Client: The target is a metal-binding protein with this sequence: MNTELKEKLISKAEEMGVVDIVSFTVDQIEFDSRTLLKCMFGCEDWGNGNTCPSRPGSLKPWEYRKIFEEYSWGVIVHTNDKKLSQKISYELEELAFREGCYFAFSLSDCALCSECAGFNDESCRFPKQARPAFHSVGIDVFKTVRKFGLPIETLKKADEEKNWYSAVFVK

The starting binder is a nanobody: QVQLVESGGGLVQAGGSLRLSCAASGSSVSKYAMGWYRQAPGKQRELVAAIRLSGSINYADSVKGRFTLSRDNAKNTVYLQMNSLKPEDTAVYYCNVLSFGEYWGQGTQVTVSS

Computed backbone of the complex, before any changes:
Amino acid sequence: MNTELKEKLISKAEEMGVVDIVSFTVDQIEFDSRTLLKCMFGCEDWGNGNTCPSRPGSLKPWEYRKIFEEYSWGVIVHTNDKKLSQKISYELEELAFREGCYFAFSLSDCALCSECAGFNDESCRFPKQARPAFHSVGIDVFKTVRKFGLPIETLKKADEEKNWYSAVFVK
Amino acid sequence: QVQLVESGGGLVQAGGSLRLSCAASGSSVSKYAMGWYRQAPGKQRELVAAIRLSGSINYADSVKGRFTLSRDNAKNTVYLQMNSLKPEDTAVYYCNVLSFGEYWGQGTQVTVSS
Repeated sequence: MNTELKEKLISKAEEMGVVDIVSFTVDQIEFDSRTLLKCMFGCEDWGNGNTCPSRPGSLKPWEYRKIFEEYSWGVIVHTNDKKLSQKISYELEELAFREGCYFAFSLSDCALCSECAGFNDESCRFPKQARPAFHSVGIDVFKTVRKFGLPIETLKKADEEKNWYSAVFVK
Repeated sequence: QVQLVESGGGLVQAGGSLRLSCAASGSSVSKYAMGWYRQAPGKQRELVAAIRLSGSINYADSVKGRFTLSRDNAKNTVYLQMNSLKPEDTAVYYCNVLSFGEYWGQGTQVTVSS
């Protein structure tokens, strides 16, 4: 286990204002291909997002699973702000890359634009920074983060504090 | 380097109580998210209770209302008060530093007889 790299990742996240950060092993990730059904029939943005599984060439959940199972560990990032969640996980991915983990890869709910270019059938404006969400790659984020005692609930009340999660698969 | 030592386990009859302790050295327990996990033979280790950096505490549904996690910063110790114990609570109980995942104690056995 690489304690020095974990300390660097945790320290960087804390500098950026993370609420919580925890380490995971890949076997703790809840892969569930049924997230695709929720995207296809439960999301108003189906067909419109450049990181959405509706995009031509998007991998299927079972194909993503095979790829992510090549990793052994990573970190989960918790914030109360969607943009910050993505910013932190992207910065941690870059840090891991500089430290020799050149396959490091982050997941987040993309918040780089006010409106995704895919809504106008255009290519992504930030193709090197955009990242898919947990549900887009077949991960049940609810079951996953609950394993670490992290808060997540279905949003049924408008005034509840929102929990945003991102992750970095490090090595 | 952080070291964790669990204690307080034992044999108890159903309906009884135990208090587990997790004494830390090498760092302050207030600095990190901490958790209690348990593992029965042949089963995966599962979360029982966690205290986040904010101090907020989350419990597994199976133990809510029966178990209480607390932290004593002066003694650098995290506790798990277990009340109304059931045979299905039988397991080895571990504390963990959730931020790193690699800092585990040796575990303490809890056995609940019917």

Where do they meet?

Consultant: The site spans the target's strand from Val19 to Ser23, helix residues including Thr3, Lys6, Ile10 and Glu14, and the stretch from Arg146 to Pro151. The binder's CDR3 lies against Ser23 and the first helix, its Arg52 forms a salt bridge with target Asp20, and its framework meets target Lys147. Numbering is sequential along each chain, without an antibody scheme. All structures and binding effects here are computed predictions, not experimental findings. Each mutant is built on and compared with the reference, the best design so far.

Client: What does Ser99 to Thr do in CDR3?

Consultant: It is predicted to bind much more tightly and becomes the reference. Thr99 keeps serine's hydrogen bond to target Ser23, adds one between their backbones, and packs against target Ile10. Its extra methyl probably supplies that packing without sacrificing the hydroxyl.

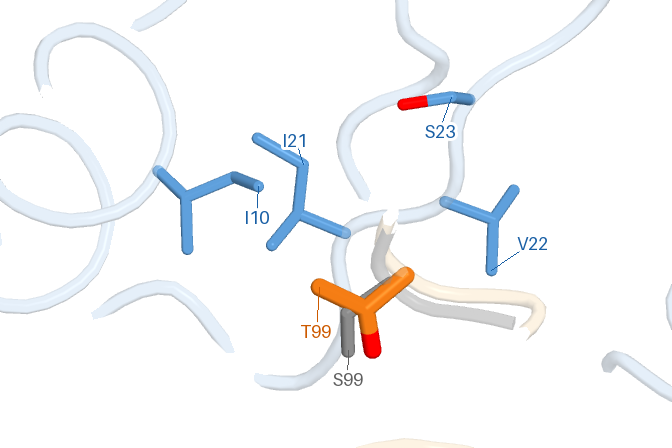
Ser99 to Thr near target Ile10 and Ser23, with the old side chain gray, the new one orange and target residues blue. The close-ups each come from a single predicted structure, whose polar contacts are dashed; only those that persist from model to model count as bonds in the text.

Client: And Ala33 to Met, in CDR1?

Consultant: This mutant is superior by the score, so Met33 stays. Alanine has no steady target contact, whereas methionine reaches target Asp20, Val22 and Leu150. The binder's Leu53 stops packing on Asp20, but covering a largely hydrophobic patch seems to outweigh that.

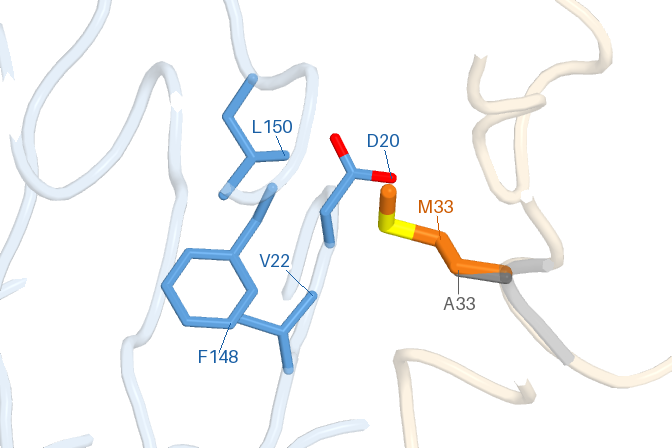
Ala33 to Met beside target Asp20, Val22, Phe148 and Leu150.

Client: How about Leu98 to Trp, in CDR3?

Consultant: Predicted binding is far weaker. Leu98 pairs its backbone with target Ser23 and rests against target Phe148; with tryptophan, no reliable binding pose emerges. The large ring may not fit there.

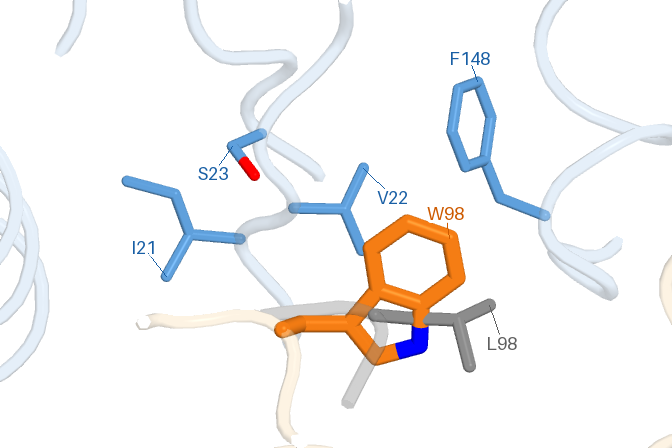
Leu98 to Trp with target Ile21, Val22, Ser23 and Phe148.

Client: What about Leu98 to Asp?

Consultant: It is far inferior by the score, and the binder's placement is again uncertain. Aspartate is small, so the likely trouble is a charge where leucine meets the nonpolar ring of target Phe148.

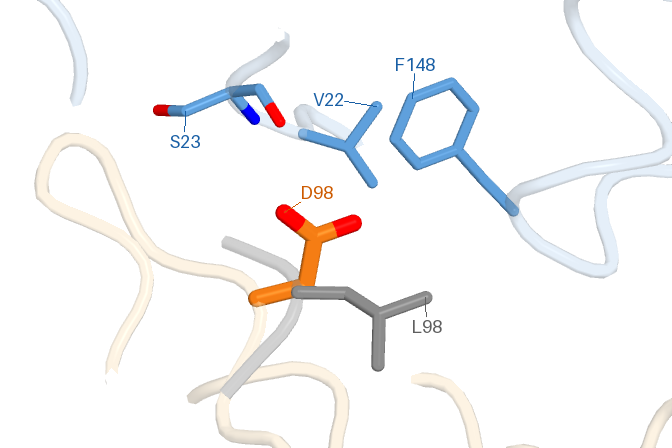
Leu98 to Asp, laid onto the earlier design's pose, near target Val22, Ser23 and Phe148.

Client: Suppose Met33 to Gln comes with Phe100 to Leu, in CDR3?

Consultant: Predicted binding is about unchanged, and the reference stays. Gln33 only grazes the patch methionine covers. Leu100 keeps the backbone hydrogen bonds to target Lys6 and Ser23 but lacks phenylalanine's packing on Lys6, Glu7 and Ile10. Binder Asn58 also loses its hydrogen bond to target Gly149. These losses leave the even result unexplained.

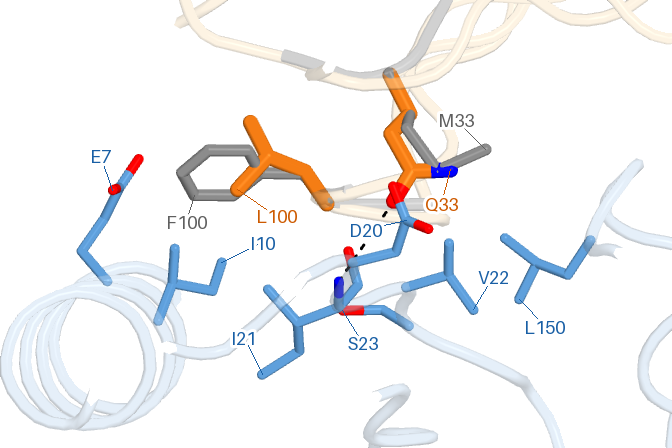
Met33 to Gln and Phe100 to Leu, with target residues including Glu7, Ile10, Asp20, Val22 and Leu150.

Client: How does Leu98 to Pro fare?

Consultant: It is level by the score and is not adopted. Proline preserves the Ser23 backbone pairing and Phe148 contact, and also touches target Val22. Elsewhere, binder Tyr32 and Gly101 gain hydrogen bonds while Met33, Leu47 and Arg52 lose some packing. A compact nonpolar residue apparently suffices here.

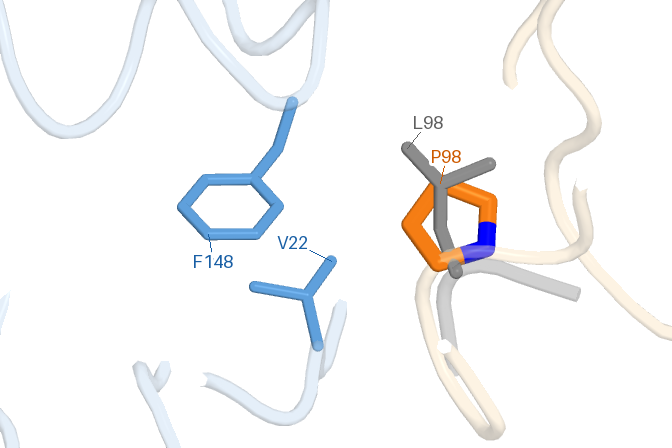
Leu98 to Pro next to target Val22 and Phe148.

Client: And Leu98 to Asn with Glu102 to Val, both in CDR3?

Consultant: The pair is predicted to bind much more weakly, with no dependable pose. Asparagine brings polarity toward target Phe148. Valine cannot reproduce Glu102's salt bridge to target Lys6 or its hydrogen bond to target Thr3. Either could be responsible.

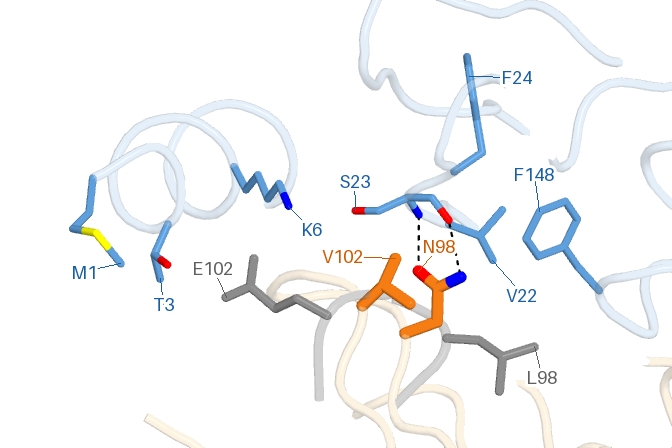
Leu98 to Asn and Glu102 to Val, with target residues including Thr3, Lys6, Ser23 and Phe148.

Client: What happens with Leu53 to Tyr, in CDR2, plus Glu102 to Gln?

Consultant: By the score, that is inferior. Tyr53 lies against target Asp20 and Ile21 but loses leucine's backbone hydrogen bond to Asp20, and binder Met33 stops touching Asp20. Gln102 trades the Lys6 salt bridge for a hydrogen bond and releases Thr3. Lost polar contacts may be the cost, though neither mutation is isolated.

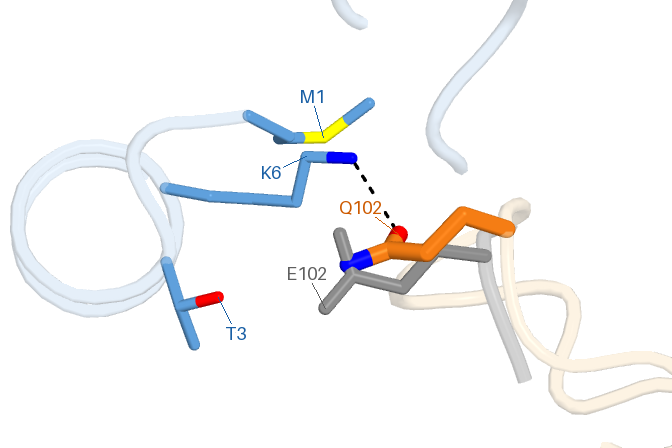
Glu102 to Gln beside target Met1, Thr3 and Lys6.

Client: And Leu53 to Asn alone?

Consultant: It is predicted to bind about as tightly as the reference, which stands. The hydrogen bond to target Asp20 survives, although binder Met33 loses its contact there. That bond uses the binder's backbone, which may explain why a polar side chain is tolerated.

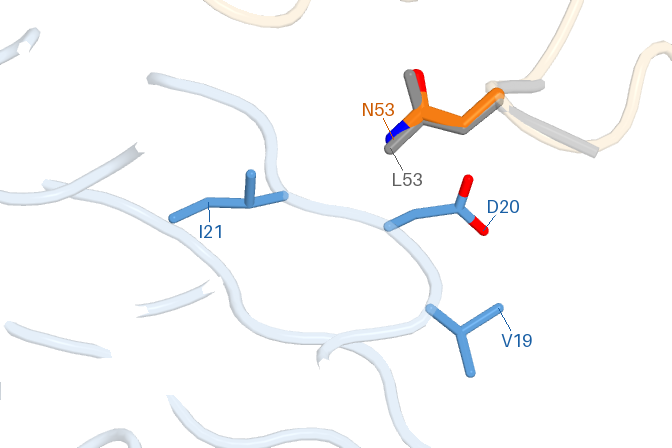
Leu53 to Asn near target Val19, Asp20 and Ile21.

Client: What does Phe100 to Ser give?

Consultant: Weaker predicted binding. Serine retains the backbone hydrogen bonds but drops the packing on target Lys6, Glu7 and Ile10, while binder Met33 exchanges target Asp20 and Val22 for Gly149. Leucine lacks that helix packing too, so serine's small, polar character or the Met33 shift may matter more.

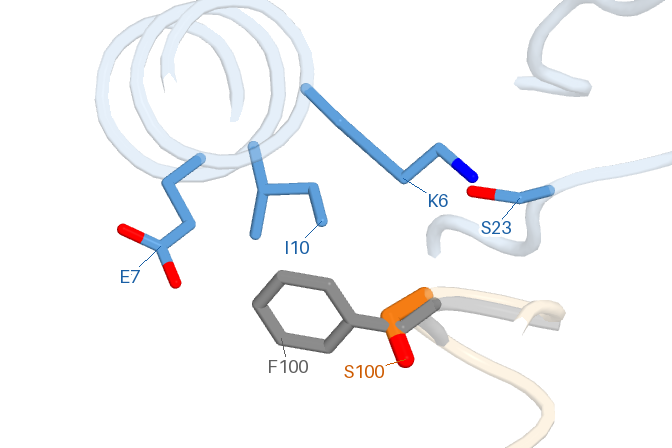
Phe100 to Ser with target Lys6, Glu7, Ile10 and Ser23.

Client: How about Arg52 to Gly, in CDR2, with Leu98 to Lys?

Consultant: This mutant is greatly inferior by the score and has no convincing pose. Glycine removes the salt bridge to target Asp20 and the packing on target Pro151, while lysine puts a charge near target Phe148. Both are plausible causes.

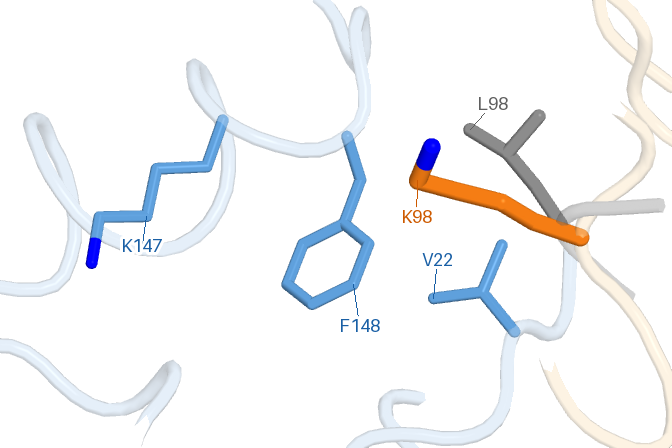
Leu98 to Lys near target Val22, Lys147 and Phe148.

Client: And Leu53 to Ile with Thr99 to Leu?

Consultant: Binding is predicted to be far weaker, and the binder cannot be placed with confidence. Leucine lacks threonine's hydroxyl and may crowd target Ile10 and Ser23. Isoleucine's branching could also disturb the backbone bond to target Asp20, so the cause stays open.

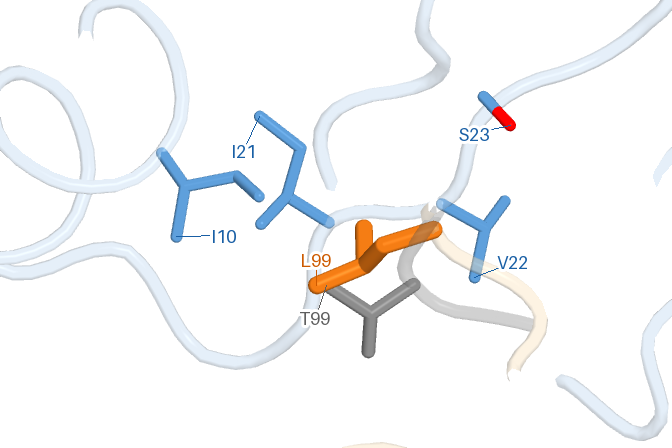
Thr99 to Leu among target Ile10, Ile21, Val22 and Ser23.

Client: What about Thr99 to Val alone?

Consultant: It is also much inferior by the score. Valine still touches target Ile10 and hydrogen bonds through its backbone to Lys6 and Ser23, but the backbone pairing with Ser23 goes. Binder Phe100 loses both backbone hydrogen bonds and its Ile10 contact, despite some new contacts nearby. Since valine has nearly threonine's shape, the hydroxyl probably helps hold the loop in position.

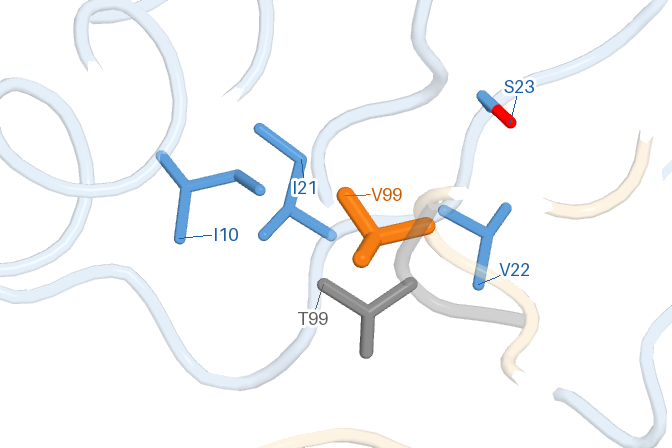
Thr99 to Val among target Ile10, Ile21, Val22 and Ser23.

Client: What comes of Asn58 to Asp, in CDR2, with Glu102 to Arg?

Consultant: Much weaker predicted binding, without a trustworthy pose. Asn58 hydrogen bonds to the backbone of target Gly149, and aspartate lacks its amide donor. Arginine puts a positive charge where glutamate pairs with target Lys6. Either change could disrupt the interface.

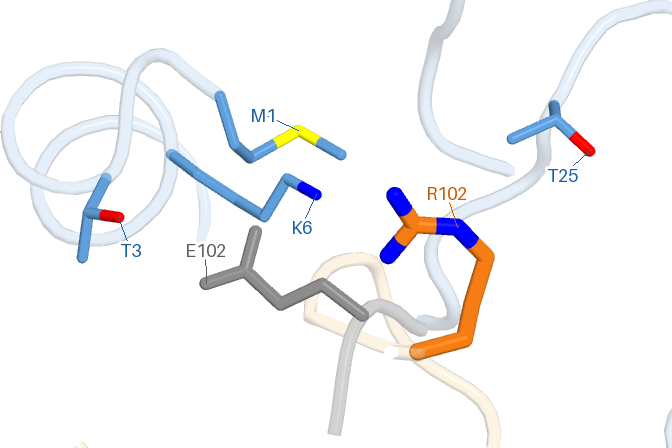
Glu102 to Arg, laid onto the earlier design's pose, near target Met1, Thr3, Lys6 and Thr25.

Client: And Tyr103 to Phe, in CDR3?

Consultant: The two are comparable by the score, so tyrosine stays. Either ring only brushes target Thr3, suggesting the hydroxyl contributes little in this reference.

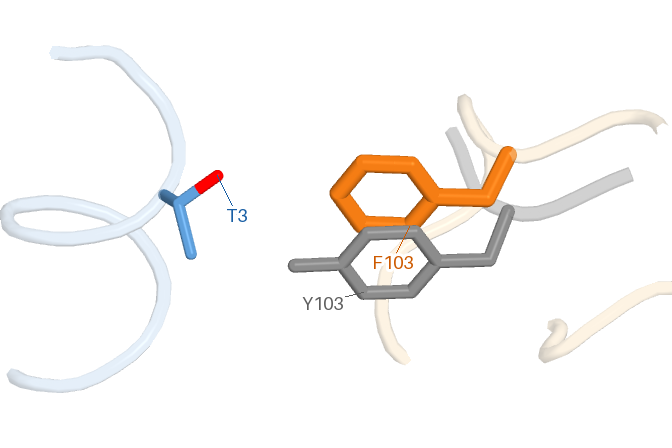
Tyr103 to Phe beside target Thr3.

Client: What about Leu53 to Met with Phe100 to Leu?

Consultant: This pair is predicted to bind more tightly and becomes the reference. Met53 keeps the backbone bond to target Asp20 and adds packing on Asp20 and Glu14. Leu100 keeps its backbone bonds while giving up the ring's packing. Binder Thr99 gains contact with target Ile21, whereas Leu47 loses target Lys147 and Asn58 loses its hydrogen bond. Methionine's reach may help, but neither mutation can be credited alone.

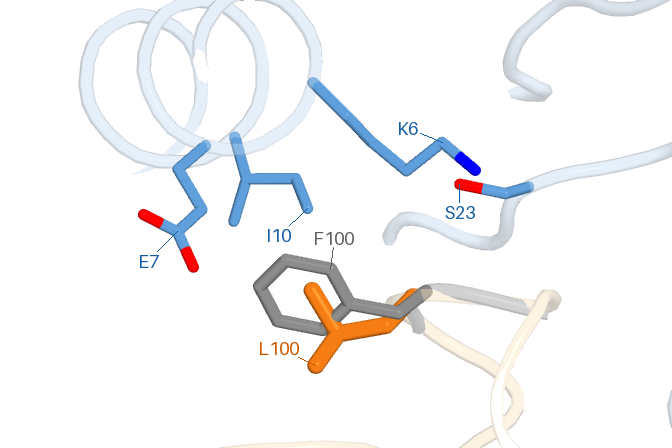
Phe100 to Leu with target Lys6, Glu7, Ile10 and Ser23.

Client: Which design is best overall?

Consultant: That last one, far superior to the start by the score and with a confidently predicted interface. It carries Ala33 to Met, Leu53 to Met, Ser99 to Thr and Phe100 to Leu: QVQLVESGGGLVQAGGSLRLSCAASGSSVSKYMMGWYRQAPGKQRELVAAIRMSGSINYADSVKGRFTLSRDNAKNTVYLQMNSLKPEDTAVYYCNVLTLGEYWGQGTQVTVSS

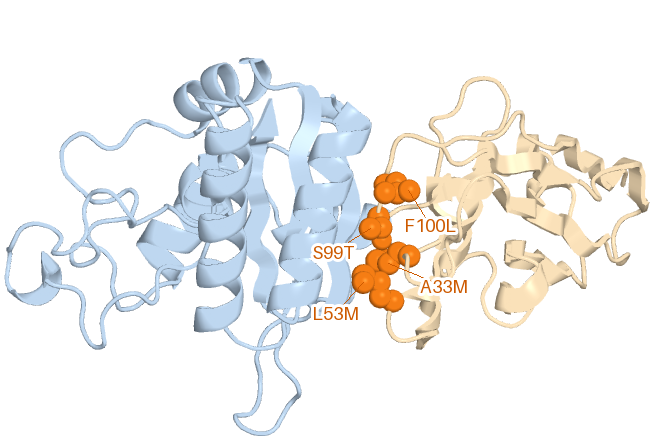
The final complex, with the target pale blue, the binder pale orange and side chains differing from the start as orange spheres.

Client: So what does this target want from a binder?

Consultant: The predictions favor a CDR3 whose residues 98 to 100 hydrogen bond through their backbone to target Ser23. Position 98 suits a modest nonpolar side chain, leucine or proline, against target Phe148. Position 99 suits threonine, which in the final design packs on target Ile10 and Ile21 and hydrogen bonds to the Ile21 backbone. Methionine at 33 covers target Val22 and Leu150, and Met53 with Leu100 is the favored pairing.

Around that core, the predictions support keeping binder Arg52 opposite target Asp20, Glu102 opposite Lys6 and Asn58 by Gly149, though those three change only in double mutants. They argue against tryptophan or a charge at 98, losing the hydroxyl at 99, and serine at 100.